Substitutions in a minibinder against a DUF6436 domain

The starting design was a 65-residue minibinder with two helices, set against the DUF6436 domain-containing protein of Aliikangiella marina. The structures described here, and every effect on binding, were predicted by computation rather than measured.

Target sequence: MAAIYVLNDAHLSPFLTETSDQVFYDEQSVTEMVTPWLRQQNFTEQTAVHFYRSSCRCNYLINKHLIELKKNAKVKLLTIDLDKVNLSFNLPATPALMVVSETNQPKYFGAYGFGQFCQPTGESIWARLIERSNQPSIFLNTIGKGCFCNETTDTFNV

Starting binder: HPFDAEIAELKRLIKETFAEVDAILDKMDANPNDRRKRREYQREAQELFEDLAFYTDAIYILERA

Predicted complex (target, then binder):
Amino acid sequence: MAAIYVLNDAHLSPFLTETSDQVFYDEQSVTEMVTPWLRQQNFTEQTAVHFYRSSCRCNYLINKHLIELKKNAKVKLLTIDLDKVNLSFNLPATPALMVVSETNQPKYFGAYGFGQFCQPTGESIWARLIERSNQPSIFLNTIGKGCFCNETTDTFNV
Amino acid sequence: HPFDAEIAELKRLIKETFAEVDAILDKMDANPNDRRKRREYQREAQELFEDLAFYTDAIYILERA
Repeated sequence: MAAIYVLNDAHLSPFLTETSDQVFYDEQSVTEMVTPWLRQQNFTEQTAVHFYRSSCRCNYLINKHLIELKKNAKVKLLTIDLDKVNLSFNLPATPALMVVSETNQPKYFGAYGFGQFCQPTGESIWARLIERSNQPSIFLNTIGKGCFCNETTDTFNV
Repeated sequence: HPFDAEIAELKRLIKETFAEVDAILDKMDANPNDRRKRREYQREAQELFEDLAFYTDAIYILERA
């Protein structure tokens, strides 16, 4: 067990860094940040929004999560490649997930999971939230280490 | 497989941990406007996610040992 901790810690980065916006610690602040973009999308079906960069080496680790999302009849999958598309809000890292309700309200924001391998075990937090129909506010899954490509290395990007 | 018992125990711990997550989600749904309680519950859930990360990584490694 100790060797597993050492190997994982040497290869992992946090989803939120010291330079990440403090908004990603607060449910209401994340909701306010994403709301203008959601207003432009105007989702009318429960949607999983997969944010990634095709240049990120970590994409392969969440492939099993994407397969599970594609099979889920209660959610539509939207993929956004940030190497190709600019968002009206910043992300702290990729790959990231937002789940949006059929009433265009955010239910989940954050990582798919933490750890080096991010393997689905048939049980996942996003799947539980998709099944829960009456969430009063967003669930944040933003605190932890894993394989992530951080987005805040250039403070002059818009 | 030489680590079948260890892997089975880790899988059992994962299921128990997700049962605790489900209980936390129920508490958060029951306290929709109490920001202090929701932050406390979210912190509790994050501790469980750290455990889940360790268990799932351990299974991955043991299956390939």

The binder's first helix lay along the target helix bearing I125, R128 and L129. Binder F18 and L25 made nonpolar contacts there, while D22, D26 and D29 formed salt bridges with target R128 or R132. The second helix began with binder R35, R38 and R39, which paired with target D26 or E27. It then crossed the target strand around F139 and ended at the loop from F114 to F117. Each mutant was made from the best design so far and compared with it. All substitutions were in the binder.

1. F18->Y + D57->Y. F18 had rested against target E123, S124 and R128, and D57 had hydrogen-bonded to the backbone of target Q116 and F117. Predicted binding was reduced, and the pair was dropped. Y18 gained a hydrogen bond to the target E123 backbone. Y57 reached target I4, L7 and N8 but lost the aspartate's backbone bonds. That loss was a plausible cause, since a carboxylate suits exposed backbone amides, though the pair did not isolate it.

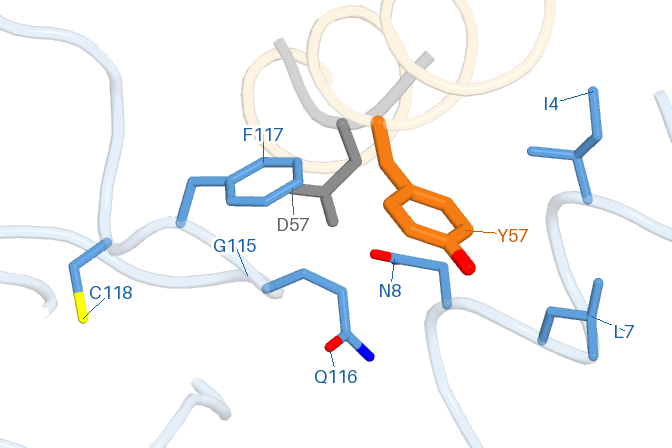
D57->Y near target I4, L7, N8, Q116 and F117, with the old side chain gray, the new one orange and target residues blue. These views use one predicted model apiece and draw its polar contacts as dashes; the text goes by what most predictions agree on, which may be fewer bonds.

2. E50->R + T56->N. E50 had no steady contact with the target, and T56 had touched target T121. Predicted affinity was essentially unchanged, so neither was kept. R50 hydrogen-bonded to the backbone of target I143, while N56 only grazed target Q119 and P120. The gain and loss may have cancelled, or both may have mattered little.

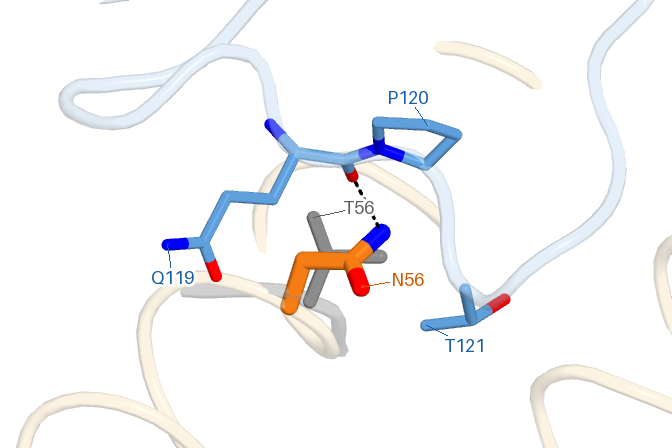
T56->N beside target Q119, P120 and T121.

3. Q46->D + A58->S. Q46 had lain against target I143, and A58 had made no lasting contact. The pair was predicted to improve binding and was carried forward. D46 still touched I143, and S58 stayed clear of the target. Elsewhere, binder A45 met target F139, D29 met target P136, and the L25 backbone hydrogen-bonded to target R132. The binder may have settled more closely, but neither substitution could be credited alone.

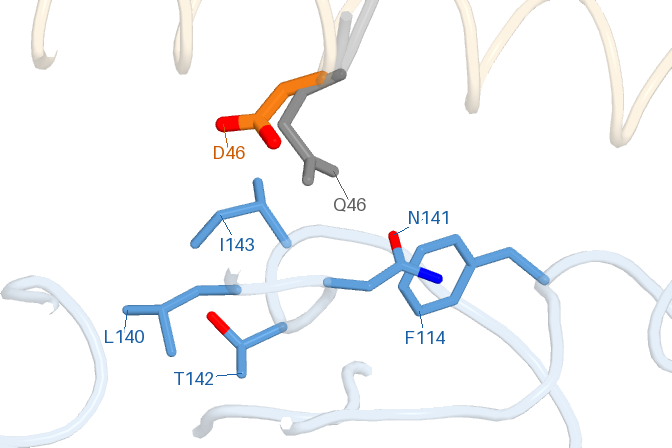
Q46->D with target F114 and L140 through I143.

4. D29->E. Near the end of the first helix, D29 had formed a salt bridge with target R132 and touched target P136. Predicted affinity was higher, and this became the best design so far. E29 kept the salt bridge and lay along target N134 and Q135. Its extra methylene probably fitted this loop better while preserving the charge. Binder Q42 also gained contact with target L140, although R38 lost its salt bridge to target E27.

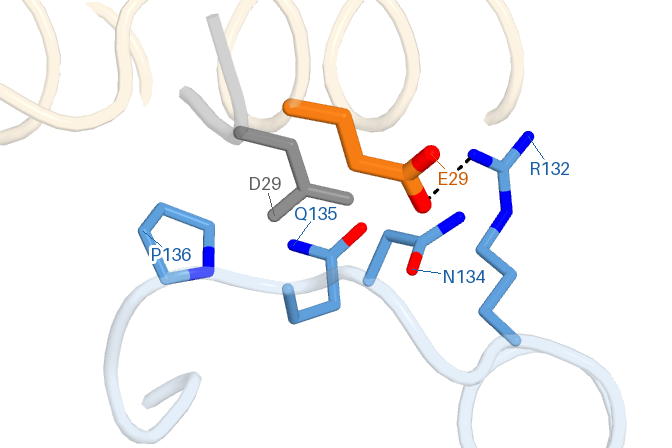
D29->E among target R132, N134, Q135 and P136.

5. R38->A. Early in the second helix, R38 had leaned on target P136 and hydrogen-bonded to target S137. By the model, the mutant was much less likely to bind, and it was discarded. A38 barely reached target E27, and binder R35 lost its salt bridge to target D26. The long, polar arginine seemed to secure this end of the interface across a gap that a methyl group could not span.

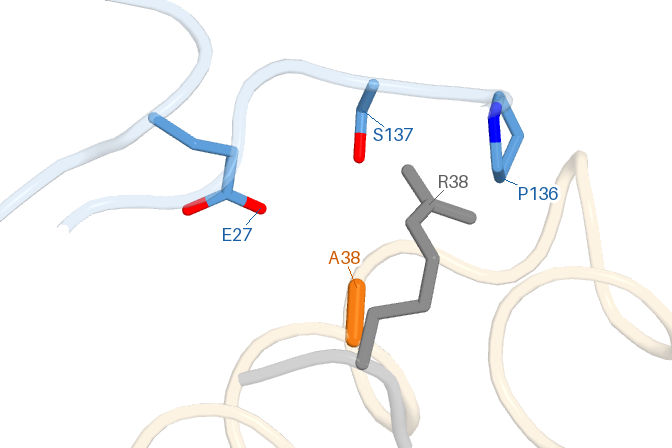
R38->A near target E27, P136 and S137.

6. A23->R + D34->S. Neither A23, in the first helix, nor D34, in the connecting loop, had engaged the target. Predicted binding stayed about the same, and the pair was not retained. The new side chains made no steady contact either, which probably explained why the change in charge mattered so little.

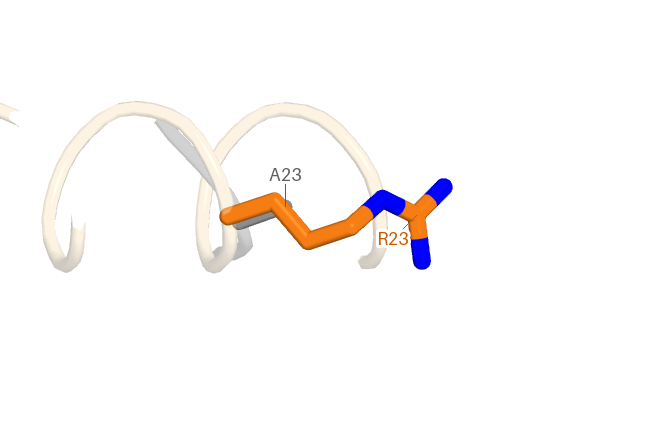
A23->R, with no target residue close enough to be drawn.

7. F18->Q + E29->D. F18 had covered target E123, S124 and R128, while E29 had paired with target R132 and touched N134 and Q135. The substitutions were expected to reduce affinity greatly and were rejected. The model could not place this binder reliably, so there were no new contacts to interpret. Aspartate at 29 had been compatible with a defined complex earlier, which cast suspicion on the loss of the aromatic ring at 18, alone or in combination.

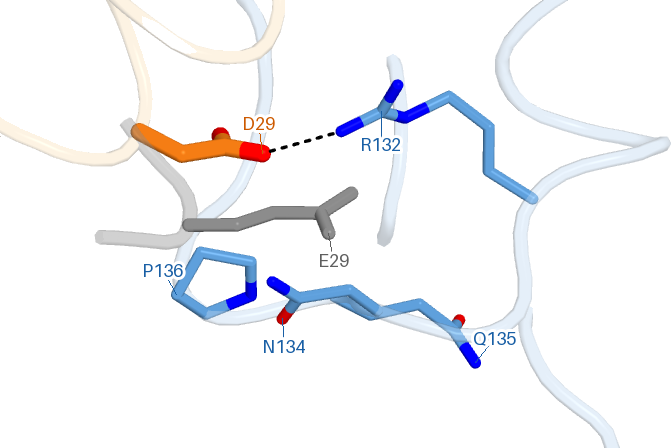
E29->D with target R132, N134, Q135 and P136.

8. M28->R. In the first helix, M28 had sat against target F139. Predicted binding was sharply reduced, and methionine stayed. R28 hydrogen-bonded to target S137 and the I138 backbone instead of touching F139. The binder shifted, separating L25 from target L129 and breaking the salt bridge between E29 and target R132. The new polar bonds apparently could not compensate for disturbing this nonpolar patch.

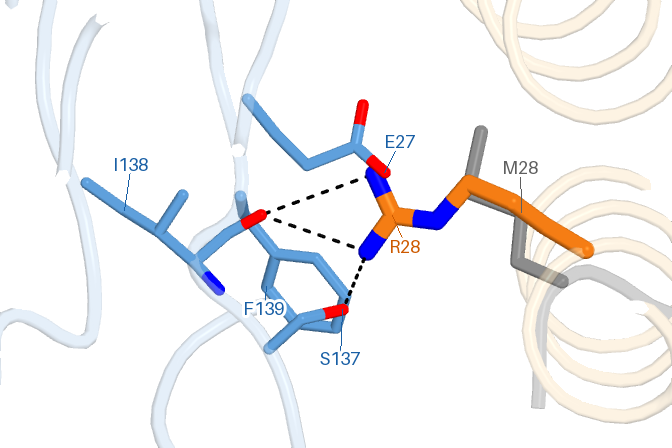
M28->R with target E27, S137, I138 and F139, the old binder laid onto the new pose.

9. P2->H + F49->A. P2, at the binder's N-terminus, had no regular target contact. F49, midway along the second helix, had touched target F114, I125, F139 and N141. Predicted binding was improved, and both substitutions were adopted. H2 remained away from the target, and A49 touched only F114. However, binder L52 now reached target I125, and R38 regained its salt bridge with target E27. Removing the ring may have let the helix seat better, although a contribution from H2 could not be excluded.

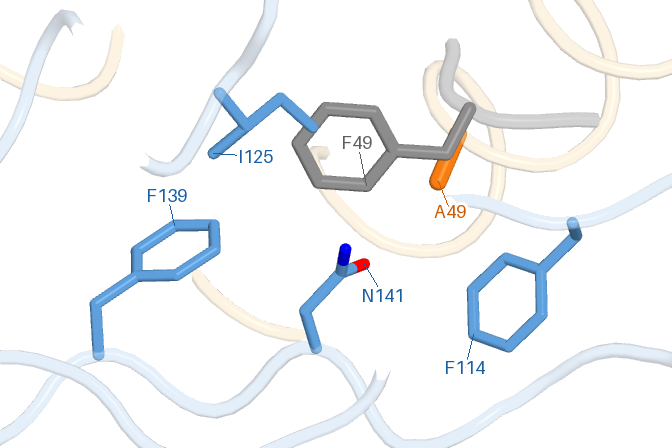
F49->A among target F114, I125, F139 and N141.

10. L25->R. L25 had nestled against target L129, R132 and F139, with a backbone hydrogen bond to Q135. Predicted affinity was far lower, so the substitution was dropped. R25 touched the same three side chains but brought a positive charge close to target R128 and R132, and binder E29 lost its hydrogen bond to target Q135. Repulsion probably added to the cost of putting a charged group in a site suited to leucine.

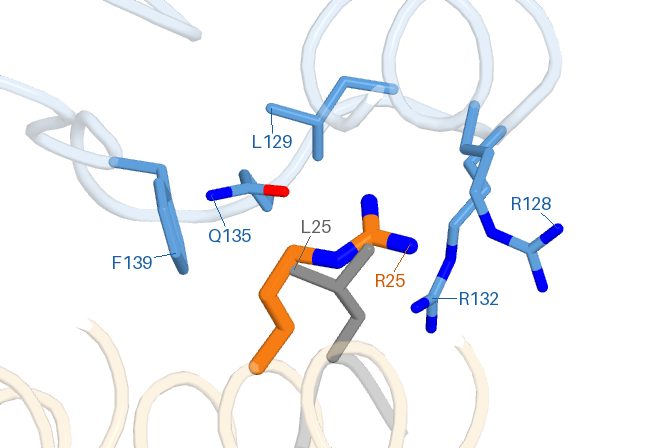
L25->R surrounded by target R128, L129, R132, Q135 and F139.

11. R35->Y + F54->Y. R35 had formed a salt bridge with target D26 and a hydrogen bond with target Q28, while F54 had touched target L7. The model showed no clear change in binding, and the pair was left behind. Y35 had no steady contact, and Y54 met target I4 instead. The bonds made by R35 appeared dispensable, perhaps because they were exposed to water, unless Y54 made up for them.

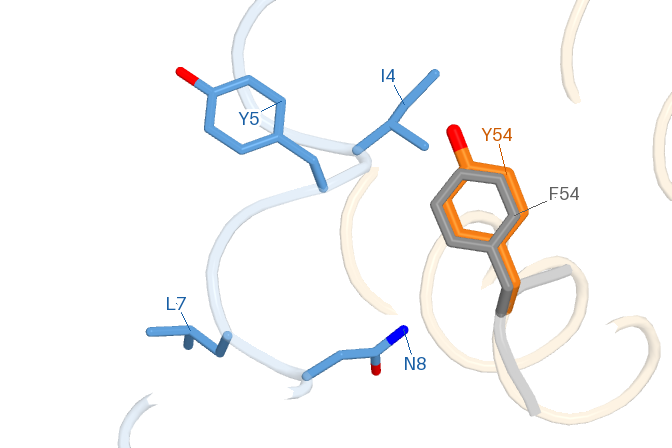
F54->Y beside target I4, Y5, L7 and N8.

12. E29->L. E29 had paired with target R132, lain along N134 and Q135, and hydrogen-bonded to Q135. The substitution was predicted to impair binding and was not kept. L29 retained only the contact with N134. A bulky, branched hydrocarbon seemed a poor match for this polar loop.

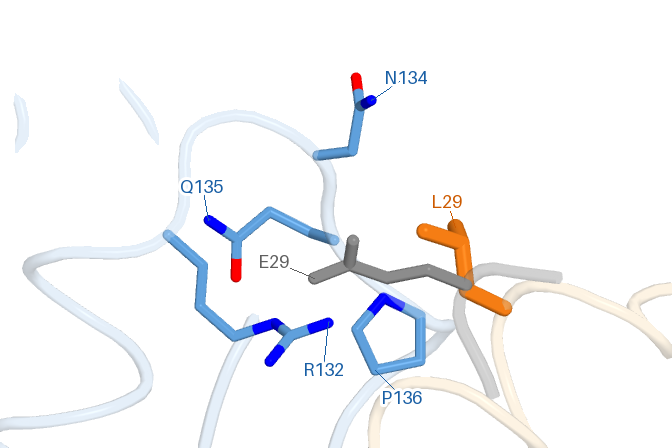
E29->L near target R132, N134, Q135 and P136.

13. F18->Y. F18 had lain across target E123, S124, I125 and R128. Predicted affinity held about level, and phenylalanine stayed. Y18 preserved most of these contacts and hydrogen-bonded to the E123 backbone, with no net benefit. Either aromatic ring seemed to serve. This pointed to D57->Y as the likelier liability in mutant 1, although that mutant had a different parent.

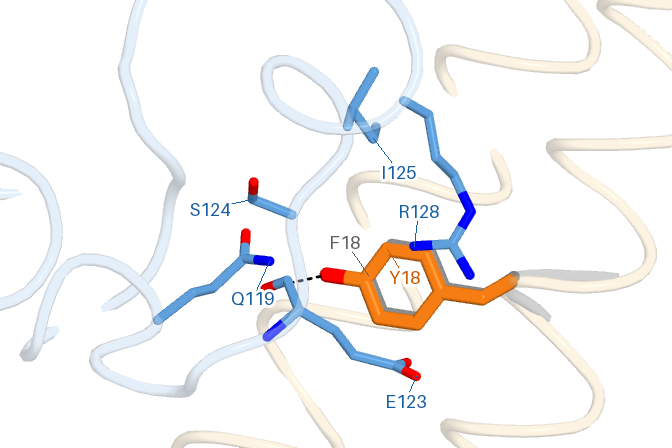
F18->Y against target Q119, E123, S124, I125 and R128.

14. E29->A. The glutamate had held its salt bridge to target R132 and its contacts with N134 and Q135. Predicted binding was effectively unchanged, and E29 was retained. A29 only brushed target N134 and P136, so the salt bridge was evidently not essential. Leucine's penalty therefore probably came from its bulk or shape rather than the missing charge. The contacts did not explain why alanine matched glutamate when aspartate had fallen short, though alanine and glutamate both favor helices more than aspartate does.

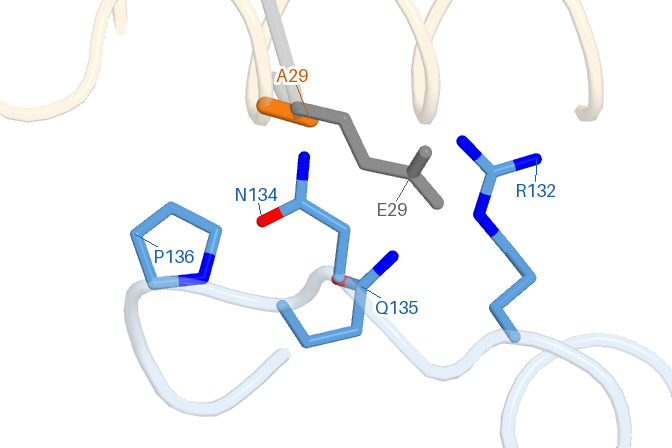
E29->A with target R132, N134, Q135 and P136.

15. D34->S + A49->N. D34 had been out of contact in the loop, and A49 had touched target F114. The mutant was about as likely to bind, by the model, and was not carried forward. S34 made no contact. N49 kept F114 and hydrogen-bonded to target N141, but binder L52 lost target I125. Position 49 seemed to accept a modest polar side chain, with the new bond perhaps offsetting the lost packing.

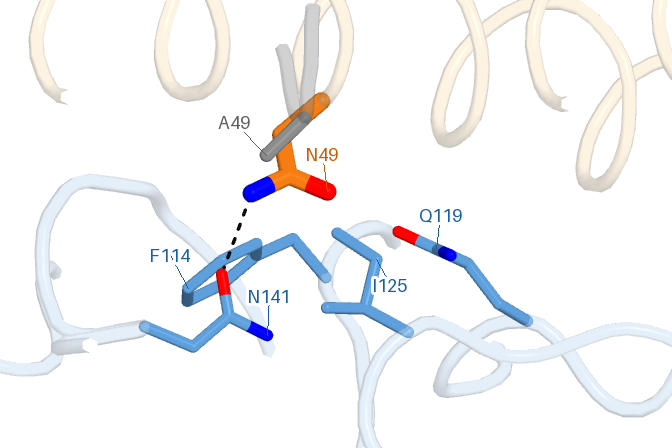
A49->N among target F114, Q119, I125 and N141.

16. E6->Q + A45->L. E6 had only skimmed target M1, while A45, in the second helix, had sat against target F139. Predicted affinity fell steeply, and both were rejected. Q6 had no steady contact. L45 still touched F139, but binder L25 and M28 no longer did. The larger side chain probably crowded the first helix off that ring, although it was not tested alone.

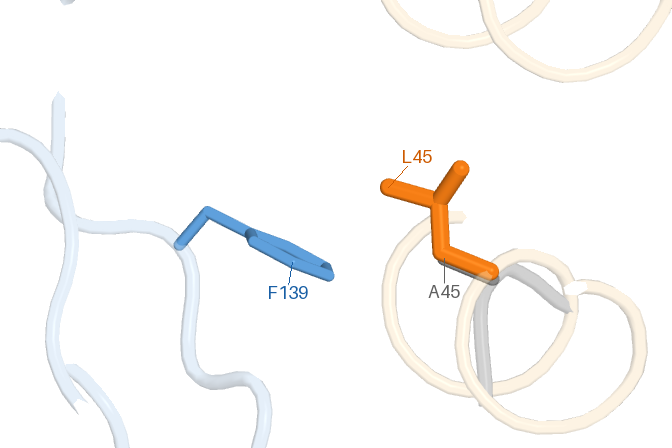
A45->L next to target F139.

17. L25->E. The leucine had occupied the space between target L129, R132 and F139. The change was predicted to impair binding severely and was discarded. No trustworthy arrangement of the complex emerged. Although glutamate could in principle pair with the nearby target arginines, it fared badly just as arginine had, suggesting that the site needed a nonpolar group rather than either charge.

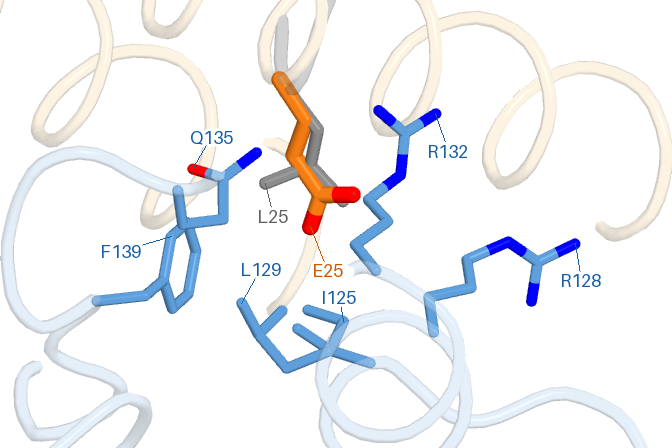
L25->E with target I125, R128, L129, R132, Q135 and F139, the mutant laid onto the earlier design's pose.

18. L25->S. This again replaced the leucine that had contacted target L129, R132 and F139. Predicted binding was greatly reduced, and L25 stayed. S25 touched only R132, and binder E29 lost its hold on target Q135. Since serine was uncharged, the likeliest common cause at this position was the loss of leucine's hydrophobic fit against L129 and F139.

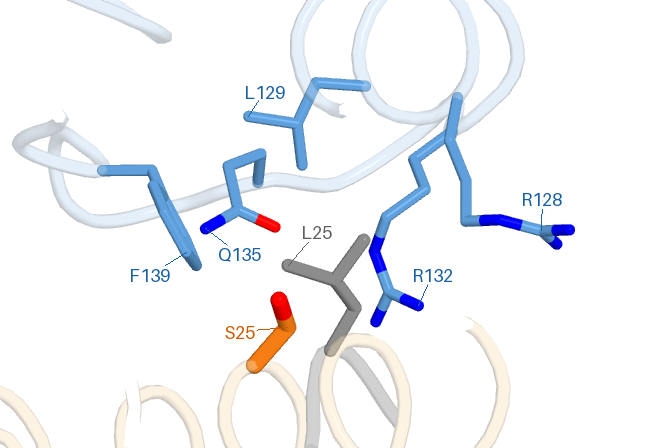
L25->S near target R128, L129, R132, Q135 and F139.

19. F3->M + Q42->I. F3, near the N-terminus, had no lasting target contact. Q42 had rested on target L140 and hydrogen-bonded to its backbone. The pair was expected to reduce affinity by a wide margin and was dropped. The model found no dependable placement for the binder. Isoleucine's side chain could not make glutamine's hydrogen bond to the strand, a likely cause, though an effect of M3 on the binder's fold remained possible.

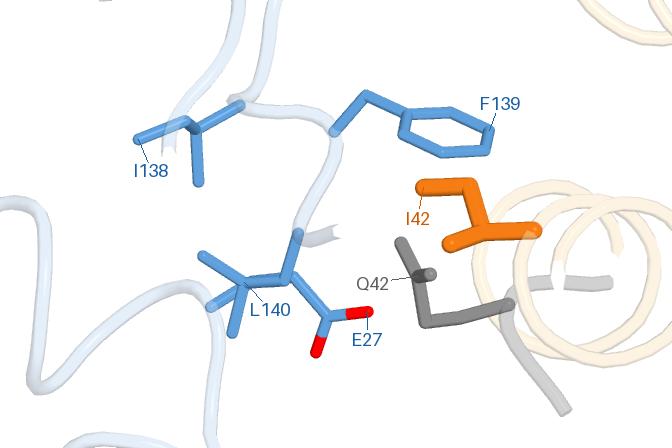
Q42->I with target E27, I138, F139 and L140.

The best design overall was mutant 9, carrying P2->H + D29->E + Q46->D + F49->A + A58->S. Its predicted binding was much improved over the start, and its interface was modelled with confidence.

Final binder: HHFDAEIAELKRLIKETFAEVDAILDKMEANPNDRRKRREYQREADELAEDLAFYTDSIYILERA

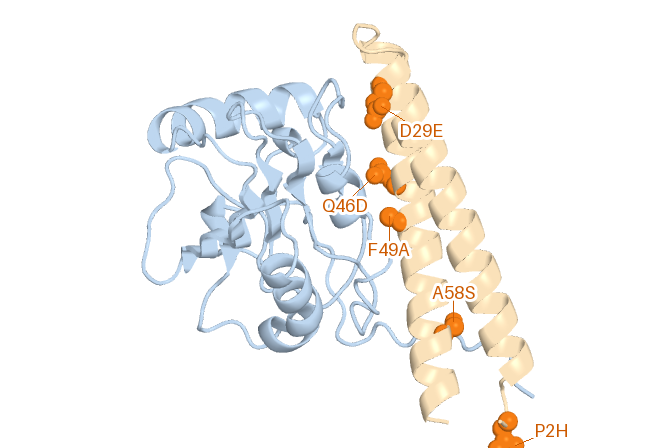
The final complex, with the target pale blue, the binder pale orange and the side chains that differ from the start as orange spheres.

For this target, the predictions favored a nonpolar center around target L129 and F139, supplied by binder L25 and M28, with a small A45 beside them. They also favored an aromatic ring at binder 18 against target E123, S124 and R128, and were compatible with alanine or asparagine at 49, next to target F114. The preferences at 45 and 49, and the need for a ring at 18, rested on paired substitutions.

Around that center, the predictions favored arginine at binder 38, reaching target S137 and E27. Less directly, they supported Q42 and D57, which hydrogen-bonded to the target backbone at L140 and at Q116 and F117. Binder 29 did best as glutamate or alanine, while 23, 34 and 35 appeared tolerant. The changes to avoid, by the model, were charged or small polar residues at 25, arginine at 28, leucine at 29, shortening R38, and probably added bulk at 45 or loss of the backbone bonds from 42 and 57. A new hydrogen bond was not in itself enough to raise predicted affinity, least of all when it displaced the packing on target F139.